Client: The site I want to cover on XylG, the xylose import ATP-binding protein, mixes greasy side chains with charged ones and exposed loop backbone. How can a small helical binder bury the first kind without stranding the polar groups?

The target sequence is: MNINVRAGEVVGLAGLVGAGRTELAMSVFGQAYGDAITGKTFIGGTEVDISTIPKAIEQGVAYVPEDRKELGLVMIQNIKENTTIAKLKKISNMSVINEHEENVAAEHFRKRLNTKTPTILQKVGNLSGGNQQKVVLSKWLFTDPRVLLLDEPTRGIDVGAKHEIYTIINSLAAQGMACLLISSEMPEIIGMCDRIYVMSEGKITAELSGQTATQEEIMRNILNN

The starting binder is: MTKEEKIQLLKDRFQFLLKRPSESSGGEKTSDSDKRVLMMHAINYIGADELYDDFDELFELLK

Folding the sequences together gives this model.
Amino acid sequence: MNINVRAGEVVGLAGLVGAGRTELAMSVFGQAYGDAITGKTFIGGTEVDISTIPKAIEQGVAYVPEDRKELGLVMIQNIKENTTIAKLKKISNMSVINEHEENVAAEHFRKRLNTKTPTILQKVGNLSGGNQQKVVLSKWLFTDPRVLLLDEPTRGIDVGAKHEIYTIINSLAAQGMACLLISSEMPEIIGMCDRIYVMSEGKITAELSGQTATQEEIMRNILNN
Amino acid sequence: MTKEEKIQLLKDRFQFLLKRPSESSGGEKTSDSDKRVLMMHAINYIGADELYDDFDELFELLK
């Protein structure tokens, strides 16, 4: 199975639940999902080793999971602690966290993503779904990624907050981020993506232009040949 | 560093992350899902990526 995502590009991965999209994303993010990875991964034209999560992070790969509670956040901890947890060495000296640097980083991303919270010390479990997703994004942006894998990034988020998430994704791509967007909402895929891969039963069945693709065309490739 | 030494570092870092103060909570029990996220990041912090091969076993041992 071969797909590519270019710097500055938003590429959609469309399909039904169970098509294998999450498994594909997790296989690119350090084999976090159980099966043997086959194939090779290239970033900037250079083959890279992303065989484990730490190696994927070091290579600039980040993964925003579909289930932010189970995979994305420590729900009982605060925004500050969640924002920096994916790369604690960045704000640590000899295994001791520099609290000032932690505060600066967390406030930086709170402001950058416009996370609505009374303080960065607010427990993440108390935030709205949209603001929780901004904390997940902050966590991964803190690692300085080049490739962002977004697994249903607006699921469970109200309509008003979805627009903010879309704006963030577009801004990241404009800054050179390579974005892979997994969504089962066809209008989201069509409205957001420069190119669209259609996936069915573990296989890529089509590659479509985001400029011309229609919901009917995507569904045809999901359900038939 | 031996695998056993890396497991001890993981235990120490994981316990440190589990015990960090939360301003809004002093008594809530940390869920297994929260603990898994914490352990994932603890492994990443110590740079012991070979421990991911045994993640589920280590989680049951250390949680």

Consultant: It starts with two main helices. On the first, F16 and R20 lie against target I97. On the second, D34, V37 and L38 meet the target loop from L71 to I76, while H41 and Y45 reach the stretch from I85 to K89. All structures here are computed, and every effect comes from a model's rating of the interface, with nothing measured. Each mutant is compared with the parent, the best design so far.

Client: What happens with R20→K and L38→M?

Consultant: Predicted binding is sharply reduced. In the parent, R20 forms a salt bridge with target E102, and L38 rests on target V74. Lysine keeps the charge but has less reach, and methionine is more flexible than leucine. The mutant has no reliable placement, so neither change can be singled out.

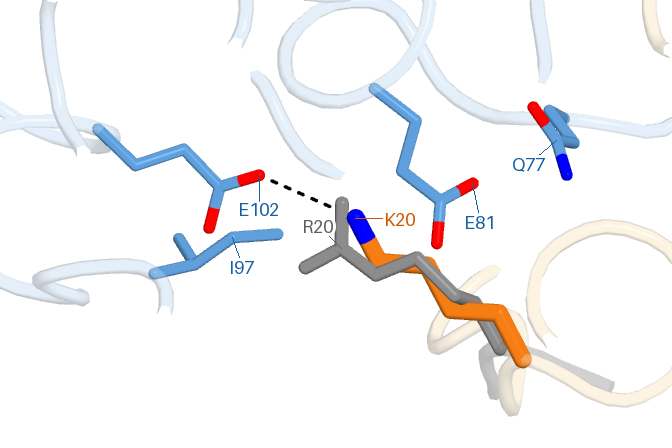
Binder R20→K near target Q77, E81, I97 and E102, with the old side chain gray, the new one orange and target residues blue. These views use one predicted model apiece and draw its polar contacts as dashes; the text counts only contacts that most of the models share.

Client: And D34→S with Y45→N?

Consultant: Predicted binding is essentially unchanged, so the parent stays. D34 hydrogen-bonds to the backbone of target M75 and I76, and serine keeps the M75 bond. Y45 lies against target L88 and K89, whereas asparagine keeps the L88 contact and bonds to the backbone of I85 and L88. Binder H41 also gains contact with target W140. Small polar residues seem adequate when they still find backbone partners.

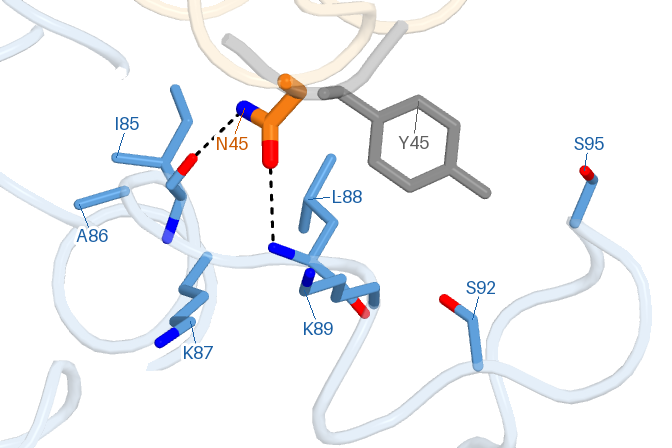
Binder Y45→N beside target I85, L88 and K89.

Client: How about S22→R and E28→F?

Consultant: This pair is expected to hurt badly, and the binder's position becomes uncertain. S22 only grazes target I76 and Q77, while E28, in a binder loop, pairs with target K123. Phenylalanine cannot make that salt bridge, and arginine adds positive charge nearby, so either could be responsible.

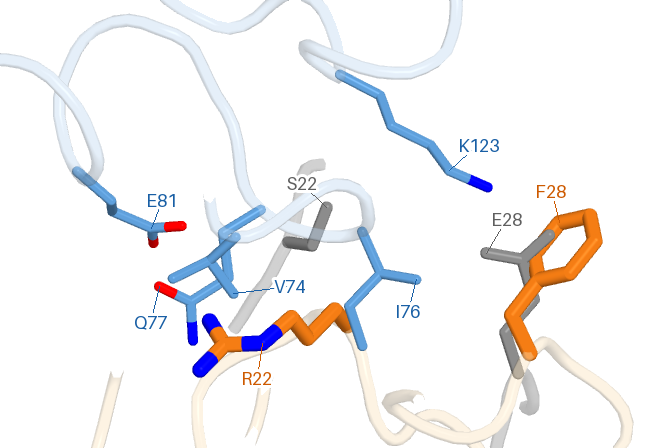
Binder E28→F and S22→R, overlaid on the parent's pose, near target I76, Q77 and K123.

Client: What do R13→L and I46→V do?

Consultant: They are computed to be about neutral and are not kept. R13 only brushes target S95, and neither its replacement nor either residue at 46 makes a lasting target contact. Binder H41 again picks up target W140, but the mutated positions appear peripheral.

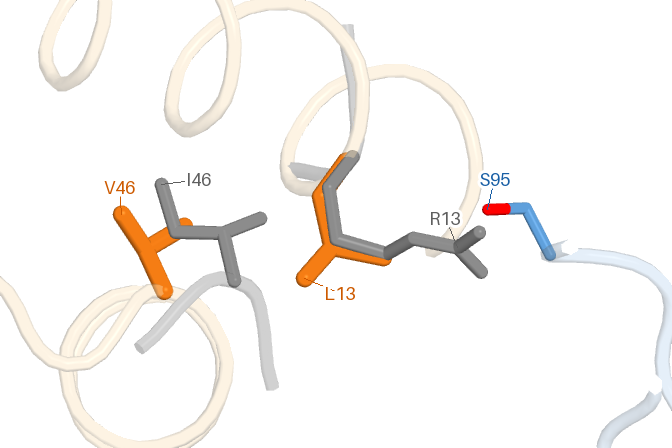
Binder R13→L and I46→V, with target S95.

Client: Suppose we take R20→H and V37→F.

Consultant: That is computed to be strongly unfavorable, with no dependable binding geometry. Histidine is short and mostly neutral, a poor substitute in the bridge to target E102. V37 nestles against target L71, L73 and V74, where an aromatic ring may not fit.

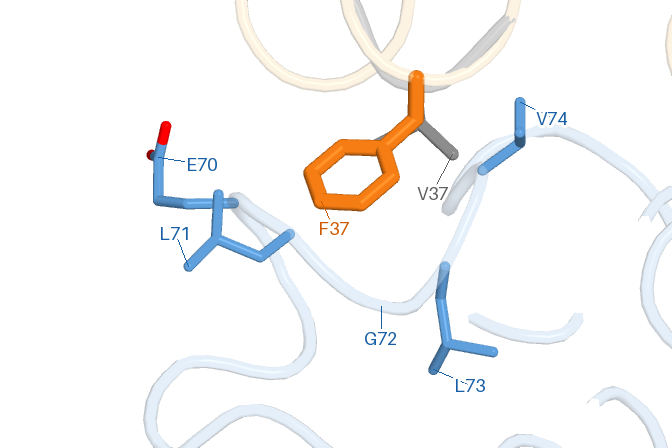
Binder V37→F, overlaid on the parent's pose, beside the target loop from E70 to V74.

Client: What if R20→K comes with L38→G?

Consultant: Predicted binding is reduced, and no clear pose emerges. Glycine removes the side chain that covers target V74 and tends to loosen a helix. The drop is smaller than with methionine, which the contacts do not explain. Since both mutants carry lysine at 20, its own effect remains unknown.

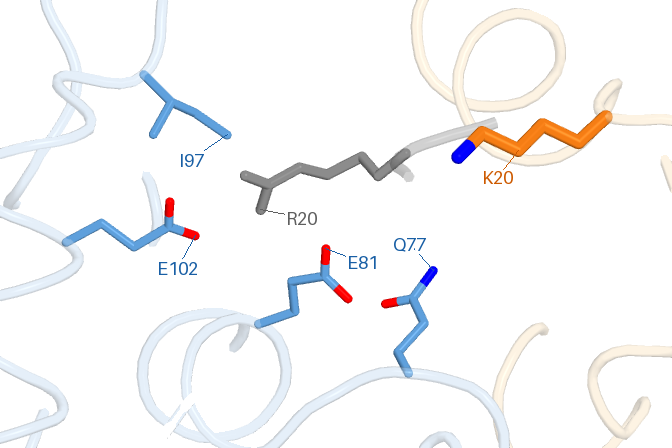
Binder R20→K, overlaid on the parent's pose, near target E81, I97 and E102.

Client: And S24→D with D49→L?

Consultant: These are expected to hurt. In the parent, S24 touches target K123, and D49, on the third helix, hydrogen-bonds to target T52 while lying against P54. Leucine's side chain cannot form that bond. Aspartate at 24 might suit the lysine, but it also nears target E81. The model cannot place this mutant with confidence, so these remain possibilities.

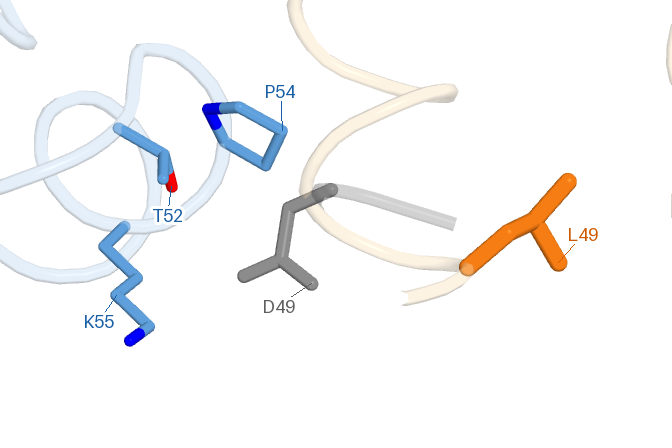
Binder D49→L, overlaid on the parent's pose, near target T52, P54 and K55.

Client: What about D34→L and M40→S?

Consultant: Predicted binding falls steeply, leaving no trustworthy pose. M40 has only a glancing contact with target L71, so I suspect position 34. Serine there retains a bond to the target backbone, whereas leucine would cover those polar groups without satisfying them.

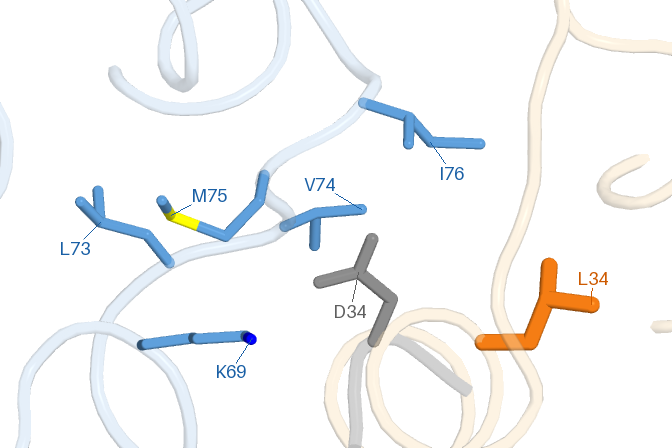
Binder D34→L, overlaid on the parent's pose, beside target V74, M75 and I76.

Client: How do F16→L and V37→E fare?

Consultant: They are computed to be unfavorable, and the docking is uncertain. Leucine offers target I97 less surface than F16 does. Glutamate puts a charge where valine meets the greasy target loop, near the acidic E70, which is plausibly costly.

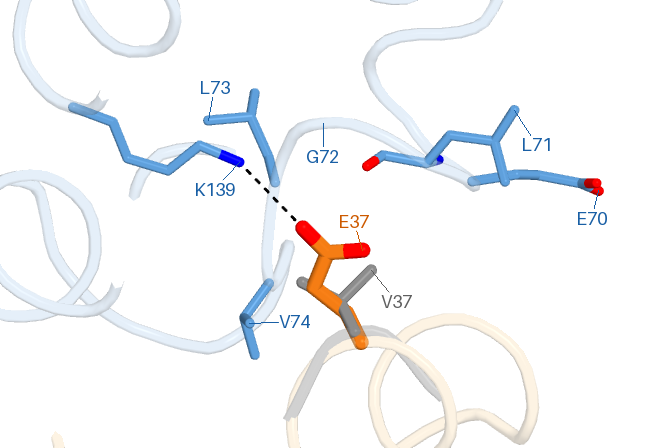
Binder V37→E among target E70, L71, L73, V74 and K139.

Client: And R13→N with L38→Y?

Consultant: Expect this to hurt predicted binding severely, with the binder no longer settling in a definite place. Position 13 accepts leucine in an earlier mutant, which points suspicion at tyrosine, possibly too bulky for the spot L38 fills against target V74.

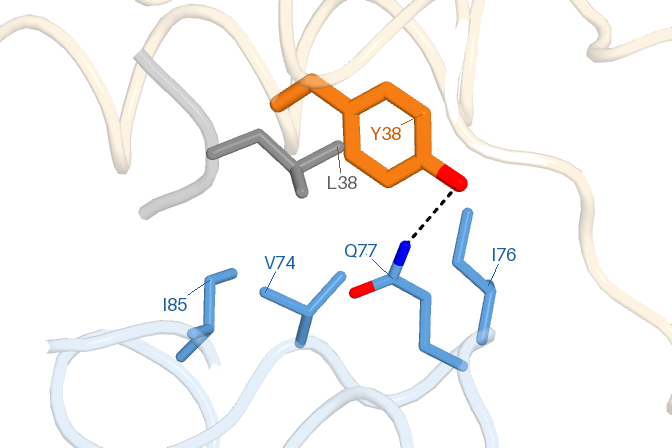
Binder L38→Y near target V74, I76, Q77 and I85.

Client: What comes of R20→Y and D34→Y?

Consultant: Predicted binding is greatly reduced. The arginine's bridge to target E102 is no longer possible, and a large ring replaces the compact aspartate at the backbone of target M75 and I76. Without a credible pose, I cannot divide the loss between them.

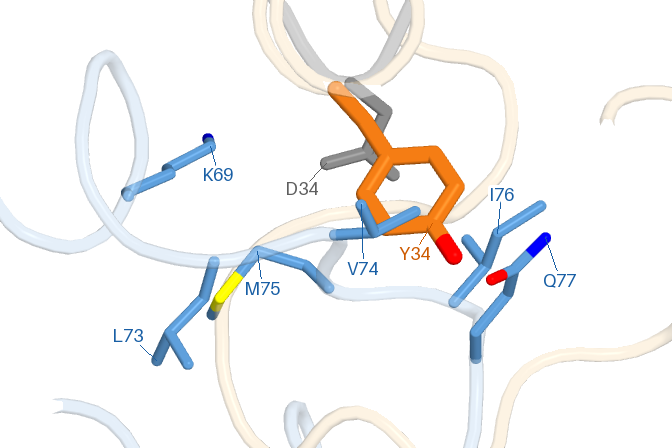
Binder D34→Y, overlaid on the parent's pose, near target V74, M75, I76 and Q77.

Client: How about L17→P and D49→L?

Consultant: This mutant is computed to be highly unfavorable and has no secure placement. The backbone of L17 hydrogen-bonds to target Q77, and proline may distort the helix there. Leucine at 49 again gives up the side-chain bond to target T52.

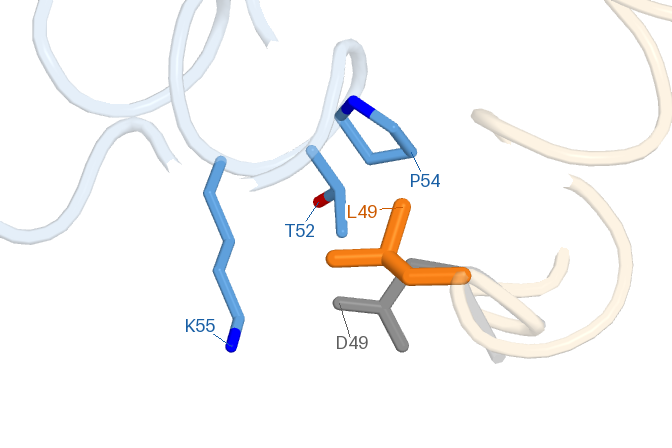
Binder D49→L, overlaid on the parent's pose, with target T52, P54 and K55.

Client: What about K19→N and P21→A?

Consultant: Predicted binding is greatly improved, and this mutant becomes the parent. Neither residue at 19 makes steady contact with the target. P21 only skims target E81, whereas alanine sits against Q77. Binder S24 gains a hydrogen bond to target E81, and S33 gains one to the backbone of target K69, although L17 loses its bond to Q77. Removing proline may let the first helix seat better, but asparagine's share is not separated.

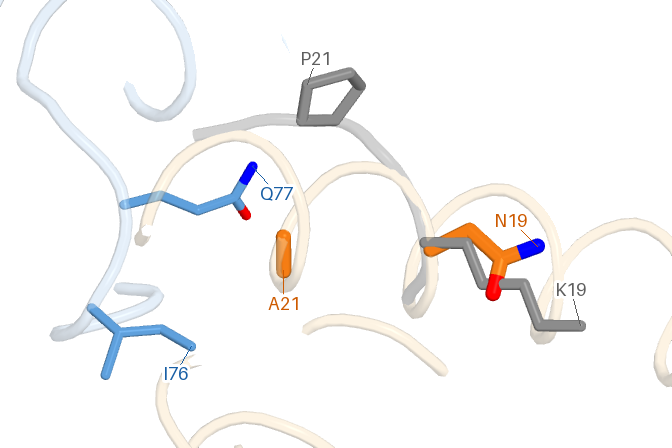
Binder P21→A and K19→N, with the old binder overlaid on the new pose, near target I76 and Q77.

Client: From there, what do H41→F and Y45→H do?

Consultant: They are expected to hurt, so both are left behind. Phenylalanine keeps H41's packing against target I85, A86 and K139 but loses the hydrogen bond to K139. Histidine at 45 keeps target L88 and bonds to the I85 backbone, giving up K89. Binder M40 also replaces V37 against target L71. Asparagine makes a similar trade at 45 in a neutral mutant, so the lost K139 bond is the likelier cause.

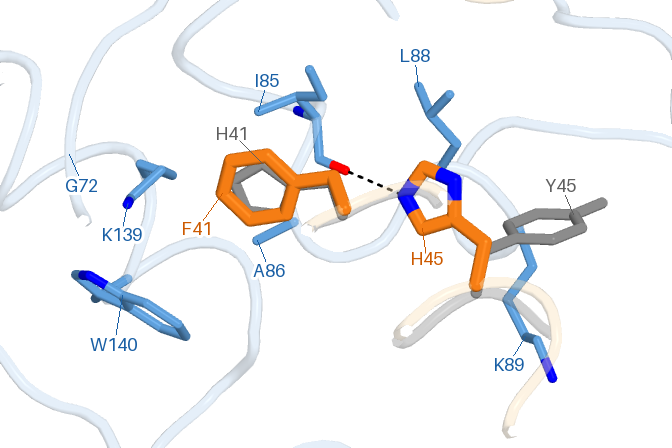
Binder H41→F and Y45→H among target I85, A86, L88, K89 and K139.

Client: And M40→F with N44→L?

Consultant: The pair is expected to help, and both carry forward into a new parent. Where M40 hardly reaches target L71, phenylalanine lies against I53, E70 and L71. N44 touches target I53, while leucine meets P54, I57 and A86. Together they probably cover a hydrophobic patch more fully. Binder R36 also gains a salt bridge with target E70, and V37 shifts from L71 toward E70. The S33 bond and H41's packing on K139 are lost, though H41 keeps its hydrogen bond.

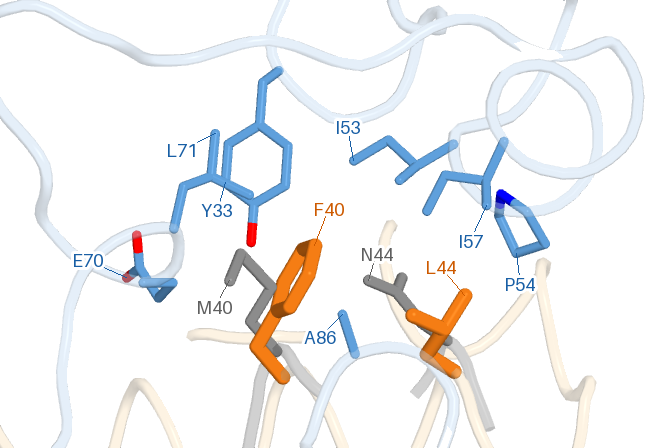
Binder N44→L and M40→F against target I53, P54, I57, E70, L71 and A86.

Client: What about E28→D and R36→H?

Consultant: Predicted binding is reduced, so the parent stands. Aspartate preserves E28's contact with target I76 and its bridge to K123. Histidine, however, loses R36's bridge to target E70 and scarcely reaches it. Binder F40 and F55 also lose E70, and V37 loses target G72. That pattern suggests position 36 is the trouble.

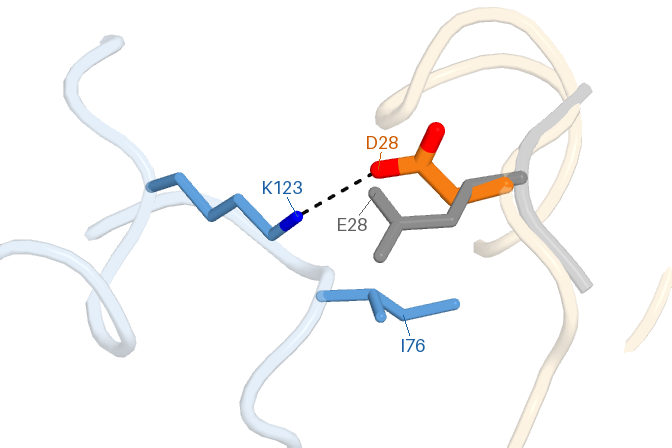
Binder E28→D beside target I76 and K123.

Client: Which design comes out best overall?

Consultant: The one carrying K19→N, P21→A, M40→F and N44→L. Its predicted binding is far better than the start's, and its interface is modelled with confidence.

Its sequence is: MTKEEKIQLLKDRFQFLLNRASESSGGEKTSDSDKRVLMFHAILYIGADELYDDFDELFELLK

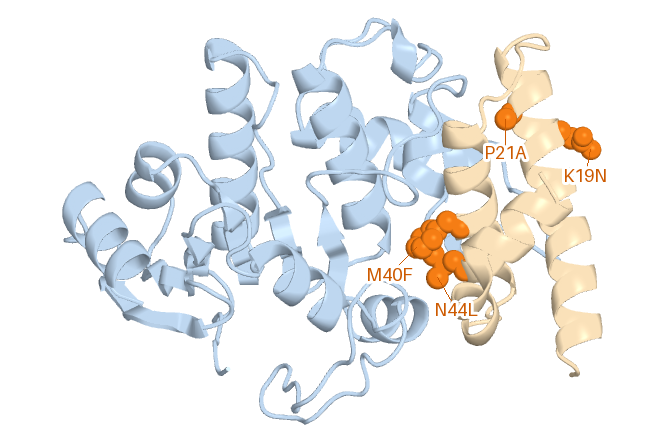
The final complex, with the target pale blue, the binder pale orange and side chains that differ from the start as orange spheres.

Client: So what does this target want from a binder?

Consultant: The predictions favor a hydrophobic second helix with well-placed polar partners. That means compact V37 and L38 on the loop around target V74, with F40 and L44 covering target I53, P54, I57, L71 and A86. On the first helix, they favor F16 against target I97 and alanine at 21, together with asparagine at 19.

Around that core, they favor salt bridges from binder R20, E28 and R36 to target E102, K123 and E70, respectively. Hydrogen bonds should come from a small polar residue at 34 to the loop backbone, from H41 to target K139, and from D49 to target T52. Positions 13 and 46 look more forgiving, and 45 can take asparagine.

Avoid proline within the first helix, bulky residues at 34, aromatic rings at 37 or 38, charge at 37, and replacements that strip those polar partners. Since the mutations come in pairs, each preference for a single position is an inference.